The starting design is a 116-residue nanobody, and its target is a MarR-family transcriptional regulator from Acetobacteraceae. Residues are numbered sequentially along each chain, not by an antibody scheme.

Target: MTASAKRNNAETPKRTSRPDDSAPLVLQAFLPYRLSVVTEAVSGLFASRYQERFGISIAEWRVVAVVGEHVTQTTQEVIERTGMDRVRVSRAVIRLSDKGLLDRQPHPRDQRAQILRLTRQGQAIYRQIVPLAWELEAALAGALTDAERRQLDNILDKIGQRAKEIASGE

Starting design: QVQLQESGGGLVQAGGSLRLSCVASGRTLSDLTNVWFRQAPGKERKFVAAIQKQKTFYAESVKGRFTISRDNAKNTVHLQMNSLKPEDTAVYYCHSPDYQRKQSYWGKGTQVTVSS

Structure prediction before any mutation:
């Protein structure tokens, strides 16, 4: 049985290389890195404005915002609502208490829990912080059309949800 | 589809008054924070006043002169502007962030011009 003529289609171009074998990671195009850079820029803007006007950190601001939104909060509820870890929340609570902005009291039904509430001074700061947050958000969003803003909100939701699914879908 | 529509802007002499309104459709305003911003030519958009449930917030520059209120029956937020000054000249925007639906609603704005 004769070998047929060779297929001269050996010139078929080699169009792809295996990414892991030869292509380095281009960090500036890598989506998770781009997200972190933007997050750092936005967080830095907020942090500088709060430090300048109120002498509080962004972690402290988040605690003030959550506790000021409701009459009282437990430390655990603040952890959940801010998305910060327990250590970061605890440090912020201590610093706010030392500044006279926050009171801590034992929970009457769970001795390991603390109830947090703003002092009178803390409430005064809260009423200034919240409008500044809205103003800074509006300034950032001012670079976007309405359509771009809706698309960005949807994209953030999808990526956030997908990250949660990956983390929990062992 | 949520829409916000401002009205009540116009030209007024310094010391005069105007009442702005923002009517919403597609969402109940009492469930949201309702915010007024303003933007003068060539400037950044600035916070003016907000109402969230029963809490009100004011920029320092308008305290005592402006009053925000909400008419729940008409699904409308008002901004009563008294003792107007030329520096109050701006386009005024109604805004309501909706963190539950992860959307942000803006009106198209209404022009307020205060002449000396």
């Amino acid at each position: 049985m004769t070998a047929s003529a060779k297929r001269n289609n050996a010139e078929t171009p080699k169009r792809t290389s295996r990414p892991d074998d030869s292509a380095p990671l281009v960090l500036q195009a890598f989506l998770p890195y781009r997200l972190s850079v933007v997050t750092e820029a936005v967080s830095g803007l907020f942090a500088s404005r709060y430090q300048e006007r109120f002498g509080i950190s962004i972690a402290e601001w988040r605690v003030v915002a959550v506790v000021g939104e409701h009459v009282t909060q437990t430390t655990q509820e603040v952890i959940e609502r801010t998305g910060m870890d327990r250590v970061r929340v605890s440090r912020a609570v201590i610093r706010l208490s030392d500044k006279g902005l926050l009171d801590r009291q034992p929970h009457p039904r769970d001795q390991r829990a603390q109830i947090l509430r703003l002092t009178r001074q803390g409430q005064a700061i809260y009423r200034q912080i919240v409008p500044l947050a809205w103003e800074l958000e509006a300034a950032l969003a001012g670079a976007l059309t309405d359509a771009e803003r809706r698309q960005l909100d949807n994209i953030l939701d999808k990526i956030g949800q997908r990250a949660k699914e990956i983390a929990s879908g062992e | 589809q949520v829409q916000l529509q401002e009205s009540g802007g116009g030209l007024v002499q310094a010391g005069g008054s105007l009442r702005l309104s923002c009517v919403a459709s597609g969402r109940t305003l009492s469930d949201l924070t309702n915010v007024w911003f303003r933007q003068a030519p060539g400037k950044e958009r600035k916070f003016v006043a907000a109402i969230q449930k029963q809490k009100t917030f004011y920029a320092e520059s308008v305290k005592g002169r402006f009053t925000i209120s909400r008419d729940n029956a008409k699904n409308t937020v008002h901004l009563q502007m008294n003792s107007l000054k030329p520096e109050d000249t701006a386009v005024y925007y109604c805004h309501s962030p909706d963190y539950q639906r992860k959307q942000s609603y803006w009106g198209k704005g209404t022009q307020v011009t205060v002449s000396s």

The nanobody lies against a helical surface, gathering Thr33, Val35, Phe37, Phe47, Ala50 and Phe57 around the target's Trp134. From CDR2, Lys55 and Thr56 hydrogen-bond to the target's Gly68 and Arg127. From CDR3, Tyr99 and Lys102 reach its Glu137 and Asp157.

Every structure and every effect on binding here is computed, not measured. Each design is compared with the parent, the best design so far.

Q: With glutamine in place of Lys55 and arginine in place of Gln103, is predicted binding increased, decreased or unchanged?

A: Increased. Position 55 trades its hydrogen bond to the target's Gly68 backbone for one to Arg127. Gln103 had no lasting contact, whereas arginine rests against the target's Asp153, hydrogen-bonds to Asn154 and forms a salt bridge with Asp157. Positive charge plausibly suits this acidic patch, though either swap could contribute. This design becomes the parent.

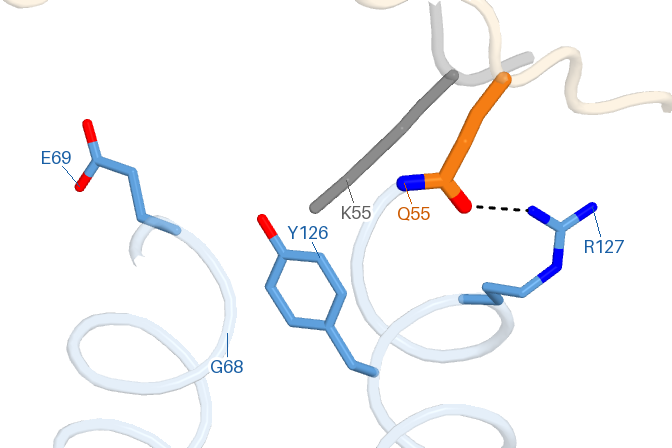
Glutamine in place of Lys55 near the target's Gly68 and Arg127, with the old side chain gray, the new orange and target residues blue. Only one of the repeated predictions is pictured each time, with dashes for its possible hydrogen bonds; only those that persist from model to model count as bonds in the text.

Q: Are valine in place of Thr56 and aspartate in place of Phe57 predicted to strengthen or weaken binding?

A: To weaken it greatly. Thr56 made a backbone hydrogen bond to the target's Arg127, and Phe57 lay against Arg127 and Trp134. Now the nanobody cannot be placed reliably, perhaps because a carboxylate is costly to bury where a greasy ring sat.

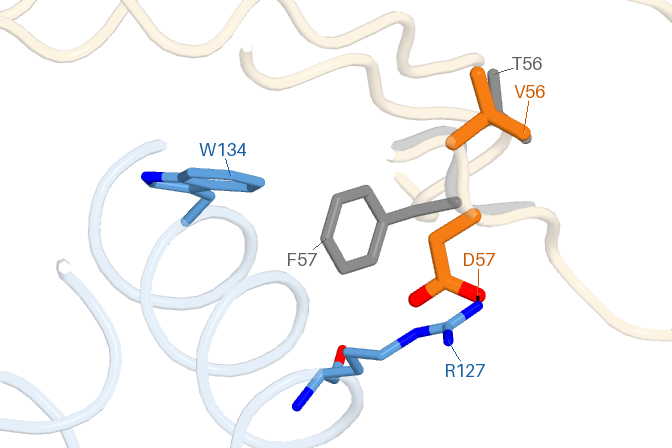
Aspartate in place of Phe57 and valine in place of Thr56, by the target's Arg127 and Trp134.

Q: How does predicted affinity change with glutamate in place of Phe57 and tryptophan in place of Tyr99?

A: It falls steeply. Tyr99 only grazed the target's Glu69 and Trp134, and again no trustworthy arrangement emerges. An acid at 57 is the common thread, although the bulkier tryptophan may also hurt.

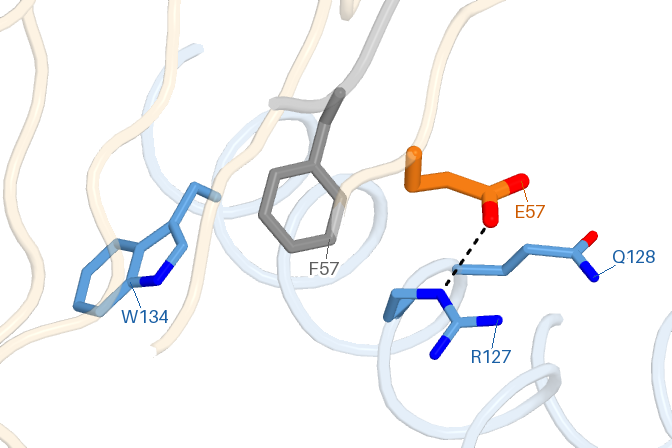
Glutamate in place of Phe57, by the target's Arg127 and Trp134.

Q: Do valine in place of Pro97 and asparagine in place of Ser104 leave predicted binding intact?

A: Yes, essentially untouched. Valine gives up proline's faint contact with the target's Trp134, and asparagine leans on Arg149 where serine hydrogen-bonded to it. Neither old contact seems critical. The parent stays.

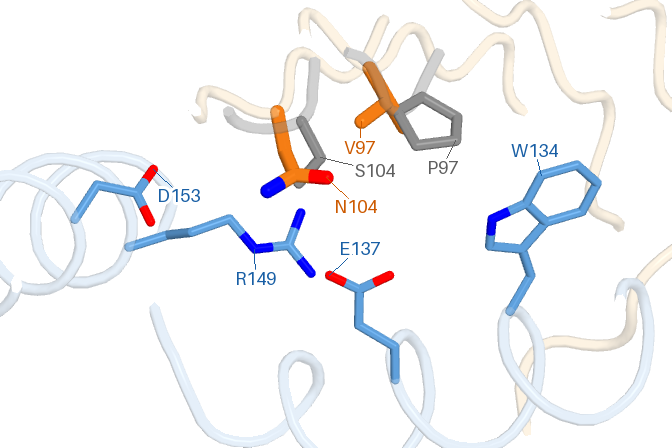
Valine in place of Pro97 and asparagine in place of Ser104, near the target's Trp134 and Arg149.

Q: With arginine in place of both Pro97 and Lys102, is predicted binding increased, decreased or unchanged?

A: Greatly increased. Arg97 lies against the target's Trp134 and pairs with Glu137, suiting a spot where an aromatic ring adjoins an acid. Lys102 sat near the target's like-charged Lys164, whereas Arg102 bridges to Asp157. The binder's Tyr99 also gains a hydrogen bond to Trp134. The swaps share the credit, and both carry forward.

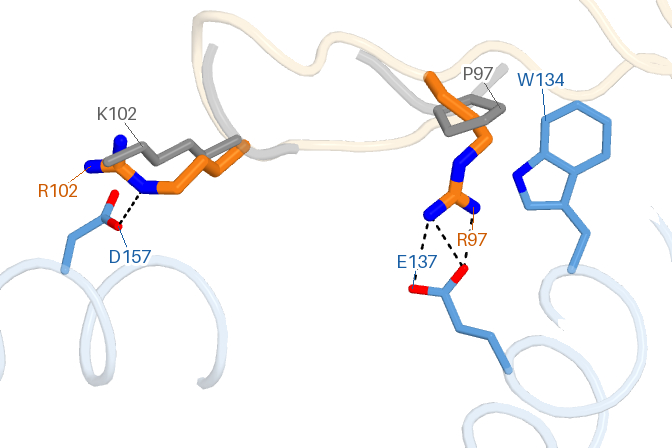
Arginine in place of Pro97 and Lys102, with the target's Trp134, Glu137 and Asp157.

Q: Are proline in place of Arg101 and glycine in place of Arg102 predicted to strengthen or weaken binding?

A: To weaken it. Arg101's light touch on the target's Asp157 and Arg102's salt bridge to it vanish, as does Tyr99's bond to Trp134. Lost charge and an altered loop shape are both plausible causes.

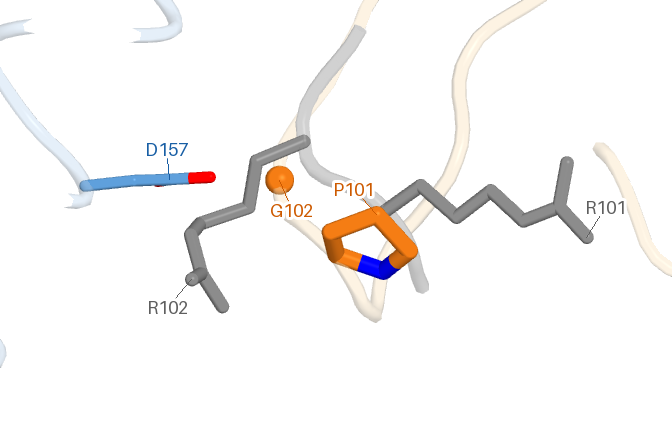
Proline in place of Arg101 and glycine in place of Arg102, near the target's Asp157.

Q: What happens to predicted affinity with tyrosine in place of Gln52 and glycine in place of Arg103?

A: It falls. Gln52 brushed the target's Glu69 and Tyr126; tyrosine brushes only Glu69. Glycine surrenders arginine's hold on Asp153, Asn154 and Asp157, a likely cost. Contacts around the target's Trp134 also reshuffle.

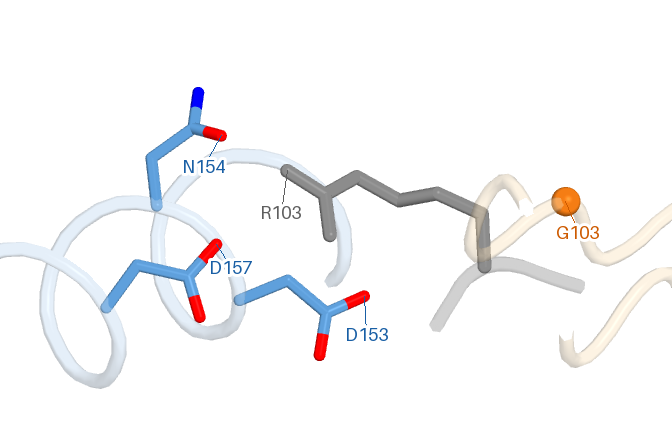
Glycine in place of Arg103, near the target's Asp153, Asn154 and Asp157.

Q: Do leucine in place of Phe57 and asparagine in place of Arg97 leave predicted binding intact?

A: No, they impair it. Leucine keeps contact with the target's Arg127 and Val130 and exchanges Tyr126 for Pro131, while Thr56 loses its backbone bond. Asparagine, short and neutral, only skims Trp134 and cannot form the salt bridge to Glu137.

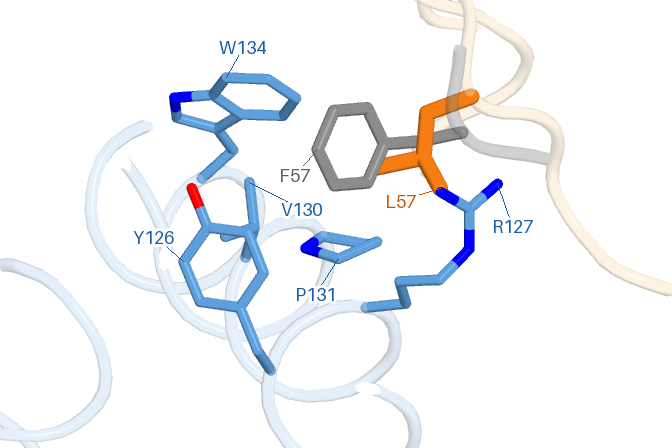
Leucine in place of Phe57, among the target's Tyr126, Arg127, Val130 and Pro131.

Q: With isoleucine in place of Gln52 and methionine in place of Arg102, is predicted binding increased, decreased or unchanged?

A: Decreased. Isoleucine sits more snugly than glutamine, against the target's Glu69 and Trp134. But methionine has no charge to offer Asp157, and Tyr99's bond to Trp134 goes too. These losses may outweigh the added packing.

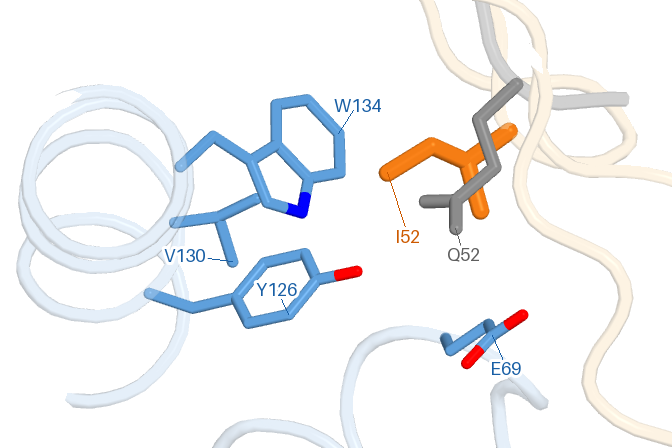
Isoleucine in place of Gln52, by the target's Glu69 and Trp134.

Q: Are valine in place of Thr56 and isoleucine in place of Phe57 predicted to strengthen or weaken binding?

A: Neither; predicted binding stays about the same. The backbone bond to the target's Arg127 disappears, and isoleucine just grazes Arg127 and Pro131, so the contacts don't explain the tolerance. It does suggest that aspartate, rather than valine, caused the earlier collapse, albeit on a different parent. Neither swap is kept.

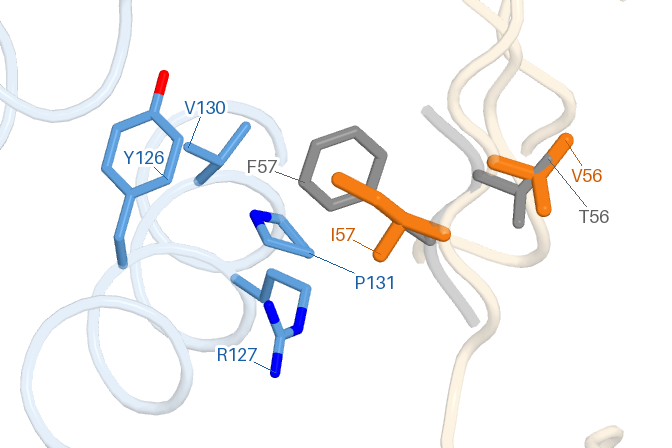
Valine in place of Thr56 and isoleucine in place of Phe57, near the target's Arg127 and Pro131.

Q: How does predicted affinity respond to tyrosine in place of Gln52 and histidine in place of Arg97?

A: It falls sharply. Tyrosine presses against the target's Glu69. Histidine still meets Trp134 but, being mostly neutral, offers Glu137 a hydrogen bond instead of a salt bridge. The binder's Phe37 and Tyr99 lose contacts with Glu135 and Trp134, respectively. Lost charge may matter, though the tyrosine could share the blame.

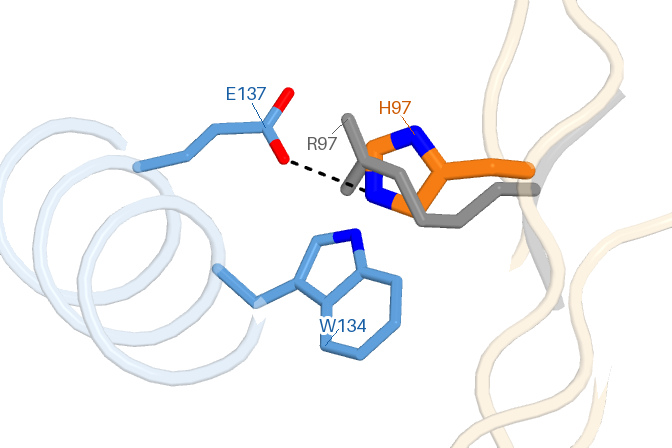
Histidine in place of Arg97, by the target's Trp134 and Glu137.

Q: Do arginine in place of Thr56 and asparagine in place of Arg97 leave predicted binding intact?

A: No, they impair it. Arg56 keeps the backbone bond to the target's Arg127, but Asn97 hardly reaches Trp134 and Glu137. New hydrogen bonds from the binder's Gln55 and Ser104 apparently cannot compensate.

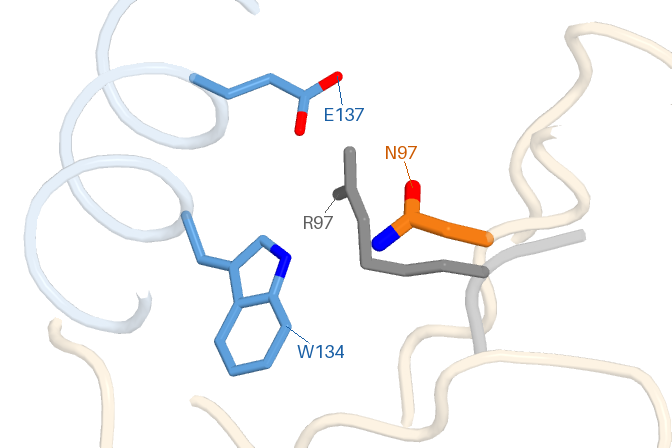
Asparagine in place of Arg97, near the target's Trp134 and Glu137.

Q: With phenylalanine in place of Arg97 and leucine in place of Arg103, is predicted binding increased, decreased or unchanged?

A: Greatly decreased. The salt bridges to the target's Glu137 and Asp157 are gone. Phenylalanine leaves Trp134 and only brushes Glu137 and Arg149, while leucine grazes Asp153. Greasy bulk seems a poor substitute for charge beside these acids.

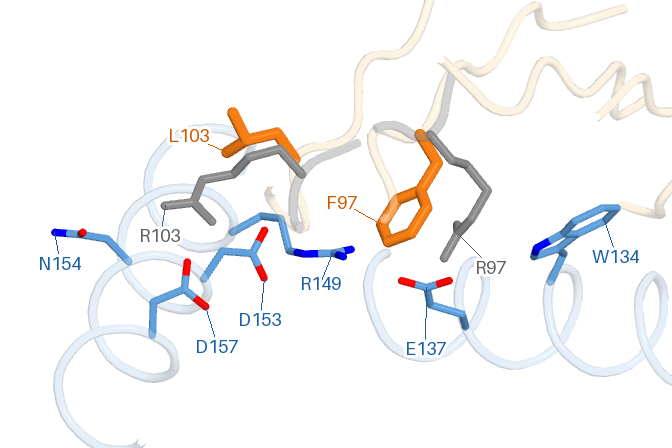
Phenylalanine in place of Arg97 and leucine in place of Arg103, with the target's Trp134, Glu137, Asp153 and Asp157.

Q: Are lysine in place of Arg102 and tyrosine in place of Ser104 predicted to strengthen or weaken binding?

A: To weaken it. Lysine preserves the bridge to the target's Asp157, and tyrosine turns a slight contact with Arg149 into packing and a hydrogen bond. Yet the neighboring Arg103 loses its hold on Asp153 and Asp157, which may cost more than is gained.

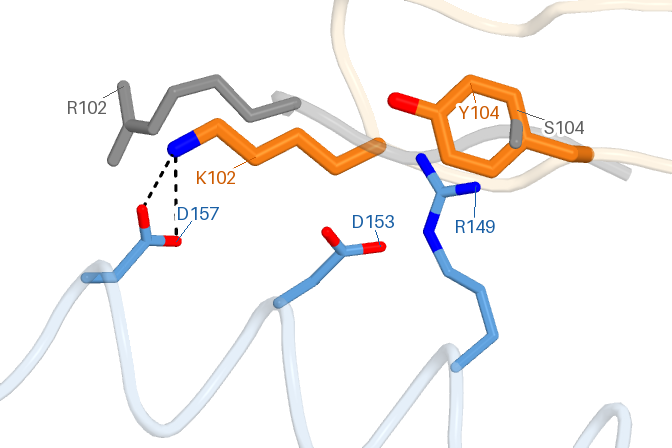
Lysine in place of Arg102 and tyrosine in place of Ser104, near the target's Arg149 and Asp157.

Q: Where does predicted affinity go with tyrosine in place of Thr56 and threonine in place of Ser104?

A: It rises. Tyr56 retains the backbone bond to the target's Arg127, and Gln55 regains a hydrogen bond to that residue. Threonine lightly touches Asp153 as well as Arg149. These modest changes do not fully explain the gain. This design becomes the parent.

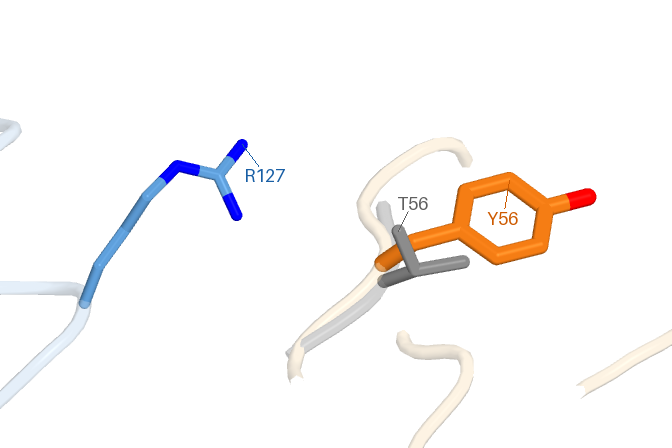
Tyrosine in place of Thr56, beside the target's Arg127.

Q: Do isoleucine in place of Thr33 and arginine in place of Thr104 leave predicted binding intact?

A: No, they impair it. Isoleucine meets the target's Trp134 as threonine did, and arginine gains a salt bridge to Asp153. However, the binder's Gln55 lets go of Arg127, and Phe57 of Pro131, hinting that the whole nanobody shifts.

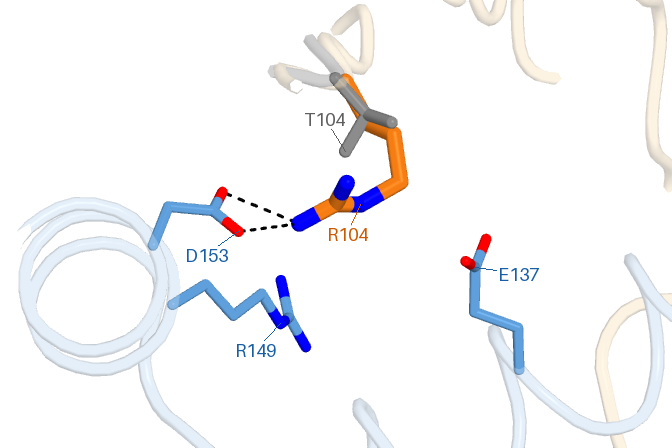
Arginine in place of Thr104, near the target's Arg149 and Asp153.

Q: With asparagine in place of Arg101 and serine in place of Thr104, is predicted binding increased, decreased or unchanged?

A: Greatly decreased. Asparagine drops the faint contact with the target's Asp157, and serine brushes only Arg149. The binder's Arg103 also loses its grip on Asp153 and Asp157. Serine served in earlier parents, so Arg101 may matter more than it appears, perhaps by supporting the loop.

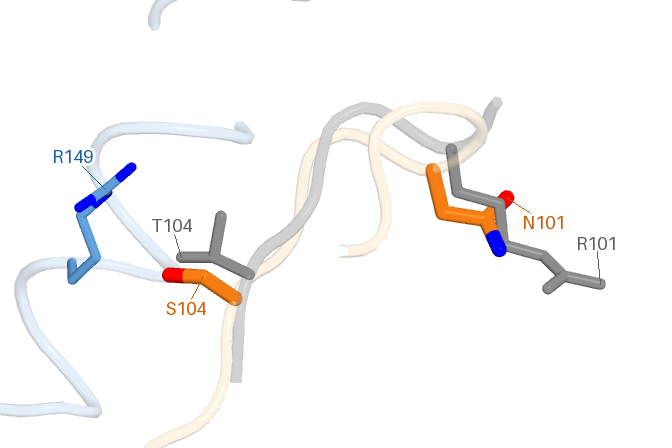
Asparagine in place of Arg101 and serine in place of Thr104, with the target's Arg149.

The best design overall carries Gln55, Tyr56, Arg97, Arg102, Arg103 and Thr104. It is predicted to bind far better than the start, with a confidently modelled interface.

Final design: QVQLQESGGGLVQAGGSLRLSCVASGRTLSDLTNVWFRQAPGKERKFVAAIQKQQYFYAESVKGRFTISRDNAKNTVHLQMNSLKPEDTAVYYCHSRDYQRRRTYWGKGTQVTVSS

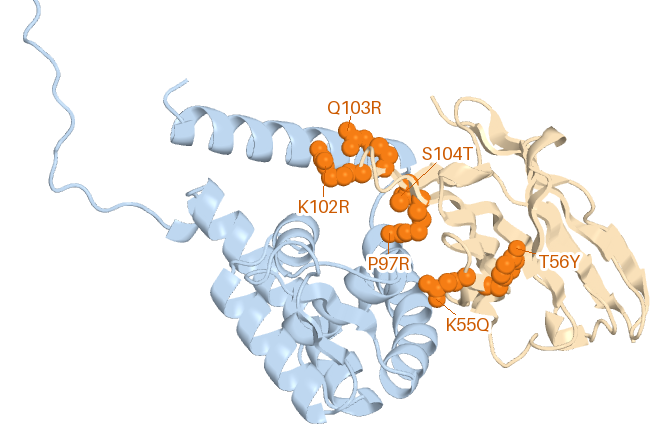
The final complex, with the target pale blue, the binder pale orange and side chains differing from the start as orange spheres.

What does this target want? The predictions favor a largely hydrophobic cradle for its Trp134, built from binder positions 33, 35, 37, 47 and 50, with Lys46 pairing with its Glu135. They favor a hydrophobic side chain at 57, flanked by hydrogen bonds to the target's Arg127 from Gln55 and the backbone of Tyr56. Above all they favor a positive CDR3: Arg97 against the target's Trp134 and Glu137, Arg102 and Arg103 at the acidic patch around Asp157, and Arg101 retained beside them.

Because swaps come in pairs, individual roles remain inferences. Still, the predictions argue against acids at 57, against neutral replacements for those arginines, and against bulk at 104 that buys a local contact while the binder loosens its hold elsewhere.